Designing a minibinder for the flagellar protein FliS

A glutamate sits in the middle of the binding site on the flagellar protein FliS, with lysine and arginine side chains to one side and a hydrophobic patch, bordered by an acidic loop, to the other. A helical minibinder of 72 residues lays its first helix across this surface. Every structure and every change in binding described here is computed, not measured.

Target sequence: MNINDKDARVKYIRALERFLGSCVSALKNENFDFVLFVKRAEKGLKTLRKVDPVRLDSTYTNLLQNYVNLVSNSIINLEEIDIEETHKRLLKEANLLEKEKYRGNYKKDKHKAQGFDDGY

Starting binder sequence: SEDEEEELENFLMAMRILAAEIMVKIKKFNSEELKKFLEELKELLKNPEAEGAPKKFKKLEKKVNKVMAALN

Here is the predicted structure of the unmutated complex.
């Protein structure tokens, strides 16, 4: 993977992480506002659809994409959901994703292009 | 066209936001009128490109807003 591909991947990951952060902010509010969450998710998904997708190869980044899809499916199928169950599920999955971010796998993938560890 | 795709996307977003608003109010007030409106909105969501769907949505939105204004 060359430097330009790394830069494109980082930009795409950051766009996904901004979407996650916007959703999580609403999900973690003490007084969860379901309408606010739906509004943020709708606007965020519209913005993400304009971003060119890049191949993602790490456990963290695949889970991040899966979380985006989980949010999308939840708001598309509103008539078949329980607000309280949706809130719990989306919080649970966001917390699991946050734990995966800090296990170290994401950091290793982010630094793969440096390649200098092989010389030691 | 791209304009038509954006209009459809915005229409779907508006309908889903109204659905969320209705769902919250039904949970609080258990309104049979709002339950009926939610079912009408679900039908619109199934066929958002049907003839007259935007006009039907605007009429439904006005009815919902009147009922919601009467609730606290």
């Amino acid at each position: 993977m060359n430097i330009n591909d790394k830069d494109a991947r980082v930009k795409y990951i950051r766009a996904l992480e901004r979407f996650l952060g916007s959703c999580v902010s609403a999900l973690k509010n003490e007084n969860f506002d379901f309408v606010l969450f739906v509004k943020r998710a709708e606007k965020g998904l519209k913005t993400l659809r304009k971003v060119d997708p890049v191949r993602l190869d790490s456990t963290y980044t695949n889970l991040l994409q899966n979380y985006v899809n989980l949010v999308s499916n939840s708001i598309i199928n509103l008539e078949e959901i329980d607000i309280e169950e949706t809130h719990k599920r989306l919080l649970k999955e966001a917390n699991l994703l946050e734990k995966e971010k800090y296990r170290g796998n994401y950091k290793k993938d982010k630094h793969k292009a440096q390649g200098f560890d092989d010389g030691y | 066209s791209e304009d038509e795709e954006e209009e459809l996307e915005n229409f779907l977003m508006a309908m889903r936001i109204l659905a969320a608003e209705i769902m919250v109010k039904i949970k609080k007030f258990n309104s049979e009128e709002l339950k009926k409106f939610l079912e009408e909105l679900k039908e619109l969501l199934k066929n958002p490109e049907a003839e007259g769907a935007p006009k039907k949505f605007k009429k439904l939105e006005k009815k919902v807003n009147k009922v919601m204004a009467a609730l606290n």

The first variant is N10K/A19S, both in the binder's first helix. Asn10 hydrogen-bonds to target Lys46, and Ala19 grazes target Leu78. For this variant, the predicted affinity declines sharply, so the starting design stays. Lys10 finds no steady partner and Ser19 remains marginal, although binder Met23 gains contact with target Ile81. A likely cause is trading a hydrogen bond for a positive charge near another lysine.

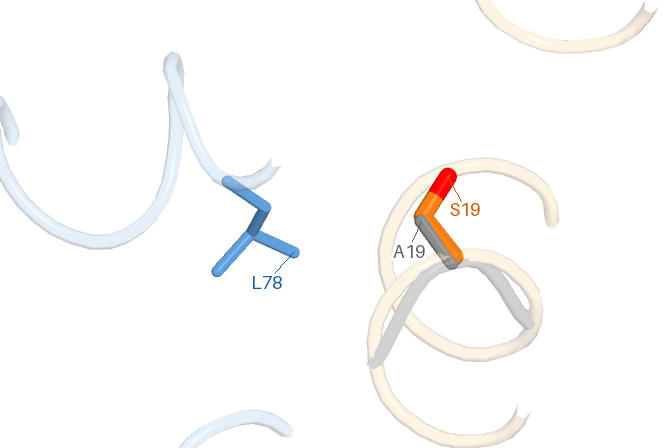
A19S beside target Leu78, with the old side chain in gray, the new one in orange and the target in blue. Each close-up shows one of several predicted models, with close polar atoms joined by dashes; the description keeps to bonds found in a majority of the models.

I17V/E21D shortens two first-helix side chains: Ile17, which rests on target Lys39, and Glu21, which rests on target Val35. The prediction is a decline from the starting design, and both replacements are dropped. Val17 still reaches Lys39, but Asp21 hardly meets Val35, suggesting that the shorter pair covers the target helix less well.

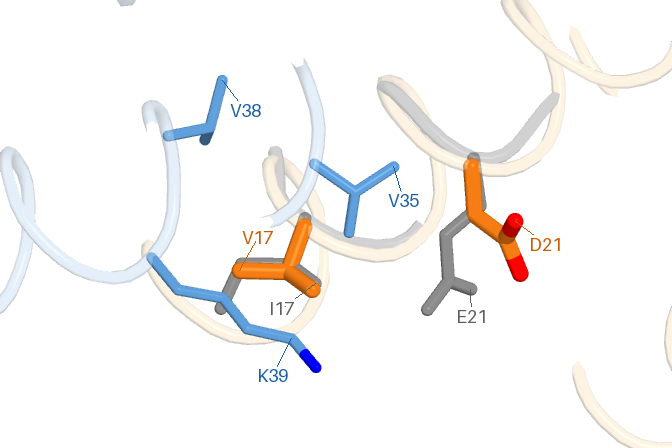
I17V/E21D with target Val35, Val38 and Lys39.

N10D/L60F changes Asn10, the partner of target Lys46, and Leu60, a third-helix residue with no lasting target contact. Set against the starting design, its predicted binding is judged better, making it the best design so far. Asp10 forms a salt bridge with Lys46, Phe60 stays off the interface, and binder Met23 picks up target Ile81. Charge pairing would explain why aspartate fares better here than lysine, though neither is tested alone.

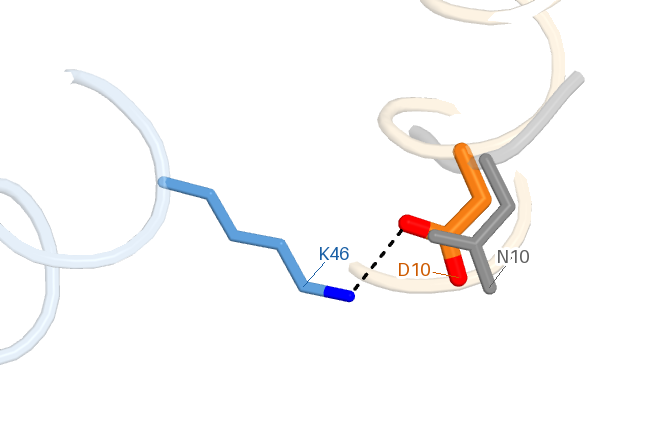
N10D beside target Lys46.

In that new design, binder Glu6 also forms a salt bridge with target Lys46, and Met23 nestles among target Phe34, Leu78, Ile81 and Ile83. Replacing both, as E6K/M23F, is expected to lower affinity greatly, and the variant is set aside. Lys6 only brushes Lys46, Phe23 keeps just the two isoleucines, and binder Ala20 loses target Phe34 and Val35. Charge repulsion and a rigid ring that fits the patch poorly may both contribute.

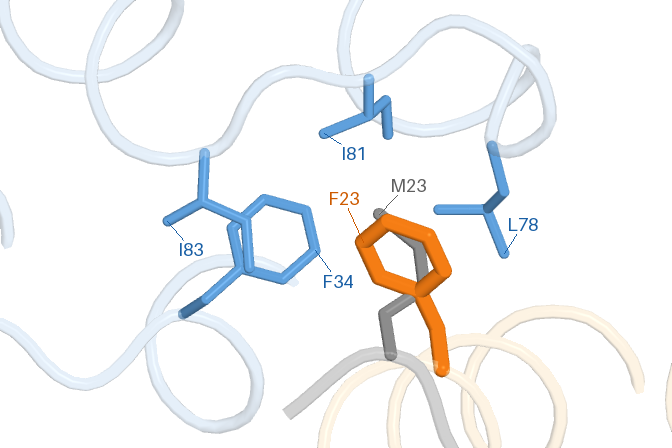
M23F among target Phe34, Leu78, Ile81 and Ile83.

E9Y/M13W/K42H alters Glu9, which pairs with target Arg49; Met13, which lies on the central target glutamate, Glu42; and second-helix Lys42, which hydrogen-bonds to the backbone of target Glu79. Predicted affinity falls steeply, and none is kept. Tyr9 engages target Lys46 and Arg49, and Trp13 spreads over target Glu42, Leu45, Ile75 and Ile76. However, His42 nearly lets go of Glu79, and binder Ala20 loses target Val35. The tryptophan may prop the helices apart despite its added contacts.

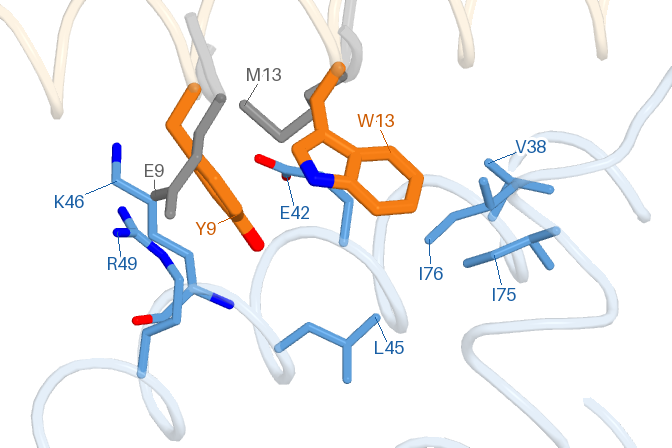
E9Y/M13W with target residues including Glu42, Leu45, Lys46 and Arg49.

R16E/E21Q replaces Arg16, which forms a salt bridge with target Glu42 and leans on Ile76 and Leu78, together with Glu21, the neighbour of target Val35. The computed result is a large decline from the best design so far, which stands. The variant cannot be placed reliably on the target, so its contacts are unknown. Putting an acid opposite Glu42 plausibly turns attraction into repulsion.

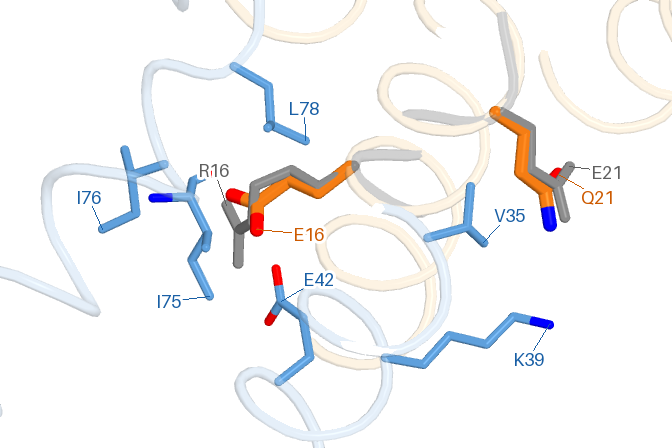
R16E/E21Q laid onto the earlier design's pose, near target Val35, Glu42, Ile76 and Leu78.

E9Y/M13A/M23K spans the first helix, from Glu9 at target Arg49, through Met13 at target Glu42, to Met23 in the hydrophobic patch. Its modelled binding is judged better, and all three replacements join N10D/L60F in the best design so far. Tyr9 lies against target Lys46 and Arg49 and hydrogen-bonds to Glu42 and to the backbone of Glu42 and Lys46. Ala13 still touches Glu42. Lys23 retains target Leu78, Ile81 and Ile83 while hydrogen-bonding to the backbone of Asn77 and Glu80.

Lysine may suit this spot because its hydrocarbon stem covers the patch while its amine reaches the loop's carbonyls, but the gain belongs to the three replacements together. It comes even though binder Glu39 now sits near the like charge of target Glu79.

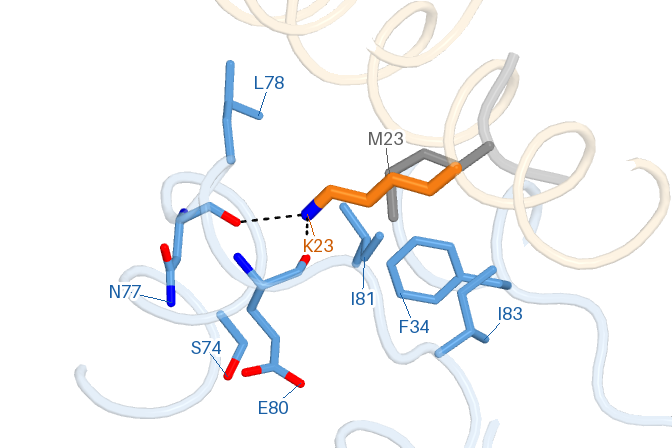
M23K with target residues including Asn77, Leu78, Glu80, Ile81 and Ile83.

A19I/F29K enlarges Ala19, at the fringe of target Leu78, and changes first-helix Phe29, which has no steady target contact. It is expected to leave affinity about the same and is not adopted. Ile19 meets target Leu78 and Glu79, while Lys29 stays uninvolved. Binder Glu6 gains a salt bridge to target Lys50, binder Lys42 switches its bridge from target Glu79 to Glu80, and binder Arg16 loses target Ile76. Gains and losses may cancel.

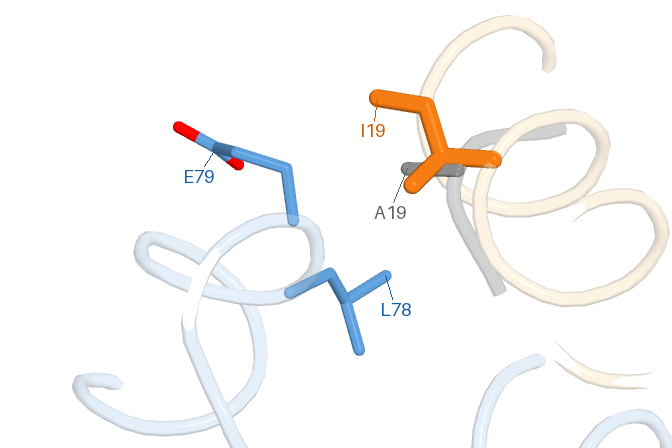
A19I beside target Leu78 and Glu79.

A19I/E32K pairs the same replacement near target Leu78 with one at Glu32, in the second helix and off the interface. Predicted affinity holds steady, and the best design so far is unchanged. Ile19 again reaches Leu78 and Glu79, and binder Lys27 now touches target Glu84, but Arg16 again gives up target Ile76. Lys32 finds no partner, which may be why this charge reversal is tolerated.

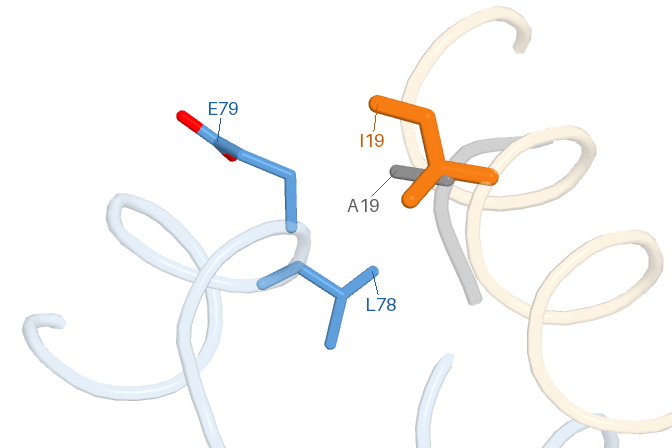
A19I from the A19I/E32K variant, with target Leu78 and Glu79.

Y9E/A13M/N65K restores two starting residues and changes Asn65, outside the interface on the third helix. Tyr9 has been contacting target Glu42, Lys46 and Arg49, and Ala13 touching Glu42. The prediction is a large decline, so the variant is discarded. Glu9 recovers its salt bridge with Arg49, Met13 lies on Glu42, and Lys65 makes no steady contact. Lys23 alone appears insufficient, with the loss probably arising at position 9, position 13 or both.

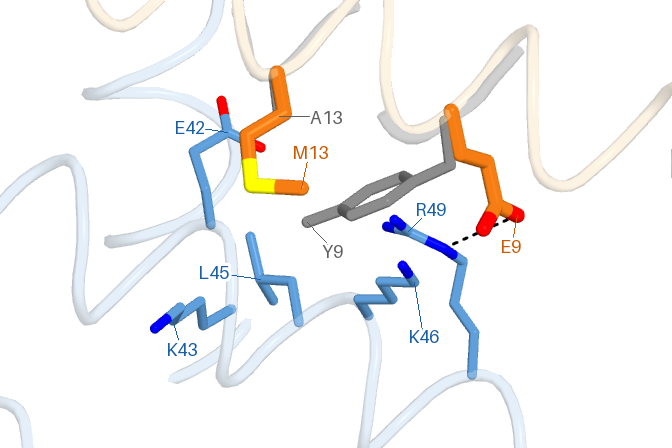
Y9E/A13M with target Glu42, Lys43, Leu45, Lys46 and Arg49.

A19I/E40Q changes Ala19, which skims target Leu78, and second-helix Glu40, which has no stable target partner. Compared with the best design so far, its predicted binding is judged equivalent, and it is not carried forward. Gln40 stays clear, and Ile19 contacts Leu78 and Glu79, while binder Arg16 loses target Ile76 and binder Lys42 loses its bridge to Glu79. Isoleucine here seems to redistribute contacts without net benefit.

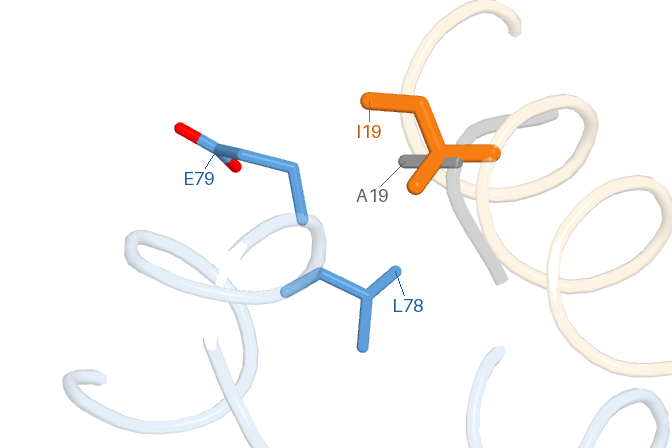
A19I from the A19I/E40Q variant, with target Leu78 and Glu79.

I17F/A20I/V24W adds bulk along the first helix. Ile17 sits on target Lys39, Ala20 against target Phe34, Val35 and Val38, and Val24 against target Phe34 and Ile83. The combination is expected to lower affinity severely and is rejected. No dependable bound arrangement emerges. Crowding is a reasonable guess, particularly around the closely surrounded Ala20, although any of the three could be responsible.

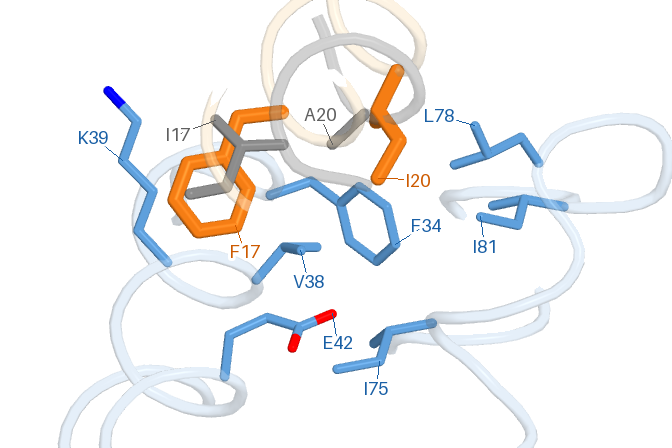
A20I and I17F with target residues including Phe34, Val38 and Lys39.

Y9E/L38F removes the tyrosine from target Glu42, Lys46 and Arg49 and enlarges second-helix Leu38, which touches target Leu78. For this variant, computed affinity holds steady, and the best design so far remains. Glu9 forms a salt bridge with Arg49, and Phe38 covers target Leu78 and Glu79. Unless Phe38 is making up a loss, position 9 accepts either residue, which points toward Met13 as the main liability in Y9E/A13M/N65K.

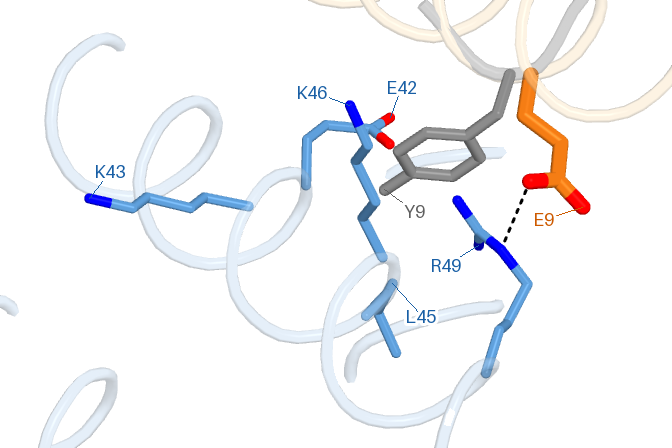
Y9E with target Glu42, Lys43, Leu45, Lys46 and Arg49.

A13H/I17D puts polar side chains where Ala13 meets target Glu42 and Ile17 meets target Lys39. The modelled outcome is a steep decline, and neither is retained. The complex is too uncertain to read contacts from. Aspartate might look like a partner for Lys39, but it probably sacrifices packing against the lysine's hydrocarbon stem, while histidine may crowd Glu42.

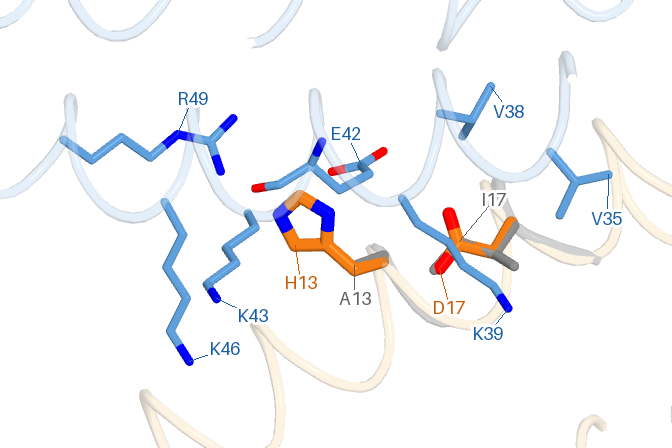
A13H/I17D laid onto the earlier design's pose, near target Val38, Lys39 and Glu42.

A13K/I17V changes the same two residues facing target Glu42 and Lys39. Its predicted binding is judged far worse than that of the best design so far, and it is dropped. Both new side chains keep those neighbours, but Lys13 forms no salt bridge with Glu42, and binder Lys23 loses target Ile83. A long residue at position 13 may shift the helix, though Val17, also present in an earlier decline, could share the blame.

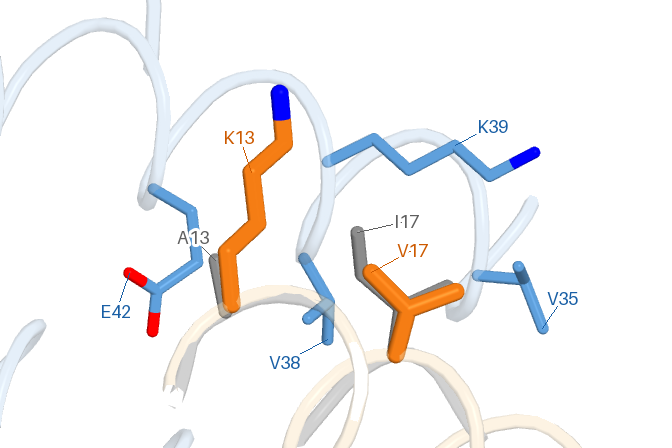
A13K/I17V with target Val35, Val38, Lys39 and Glu42.

A13S/E21I adds a hydroxyl to Ala13, beside target Glu42, and removes the charge of Glu21, on target Val35. The pair is expected to lower affinity greatly and is not kept. Ser13 gains a hydrogen bond to Glu42 and Ile21 still lies on Val35, so the contacts do not explain the result.

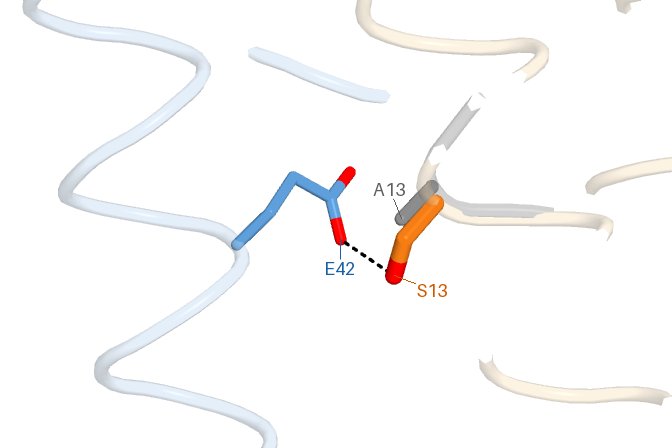
A13S beside target Glu42.

A13Y/R16W/K23H introduces rings at Ala13, next to target Glu42; at Arg16, which bridges to Glu42 and touches target Ile75 and Ile76; and at Lys23, which holds the target loop. Predicted affinity declines sharply, and the variant is set aside. No trustworthy pose is obtained, but added bulk, loss of the arginine's charge and histidine's shorter reach are all plausible causes.

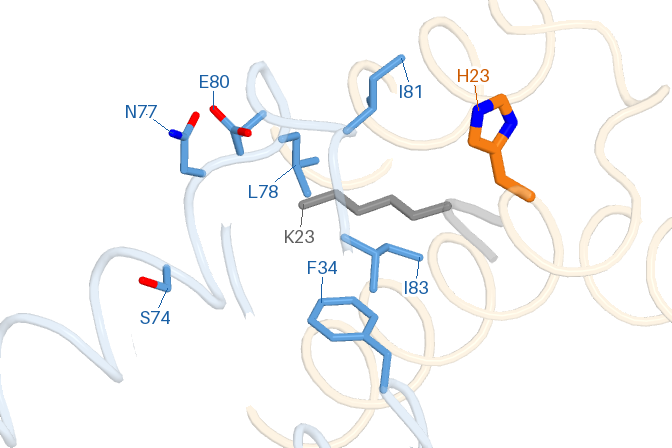
K23H laid onto the earlier design's pose, near target Asn77, Leu78, Glu80, Ile81 and Ile83.

The best design overall carries E9Y/N10D/M13A/M23K/L60F. It is predicted to bind far better than the starting design, and its interface is modelled with confidence.

Final binder sequence: SEDEEEELYDFLAAMRILAAEIKVKIKKFNSEELKKFLEELKELLKNPEAEGAPKKFKKFEKKVNKVMAALN

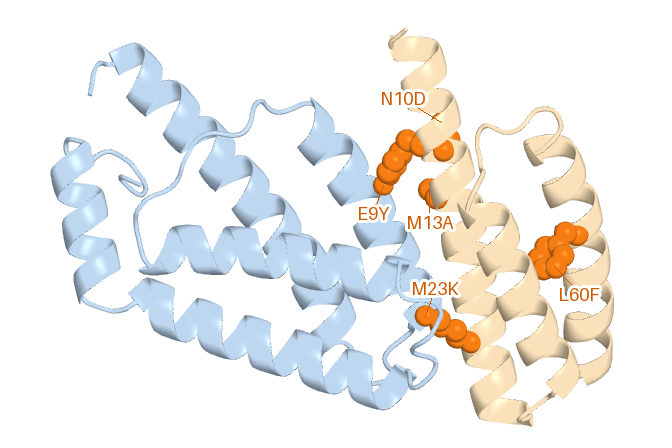
The final complex, with the target in pale blue, the binder in pale orange and the side chains that differ from the start as orange spheres.

Against FliS, the predictions favor a first helix that matches each part of the site in turn. Acidic residues at binder positions 6 and 10 pair with target Lys46, and tyrosine, or possibly glutamate, at position 9 meets target Arg49. Opposite target Glu42, they favor alanine at 13 and arginine at 16. Binder Ile17, Ala20, Glu21 and Val24 fit closely over the target helix from Phe34 to Lys39, while Lys23 combines hydrophobic packing with hydrogen bonds to the loop backbone, supported by second-helix Leu38, Lys42 and Leu45.

The predictions disfavor positive charge facing target Lys46, an acid at binder position 16, anything larger than alanine at 13, shortening 17 and 21, and added bulk or rings across 17, 20, 23 and 24. Since every variant combines replacements, these preferences are inferences. Extra contacts alone, as with Ile19, need not improve predicted binding; this surface appears to reward side chains whose size and charge let the whole helix sit close.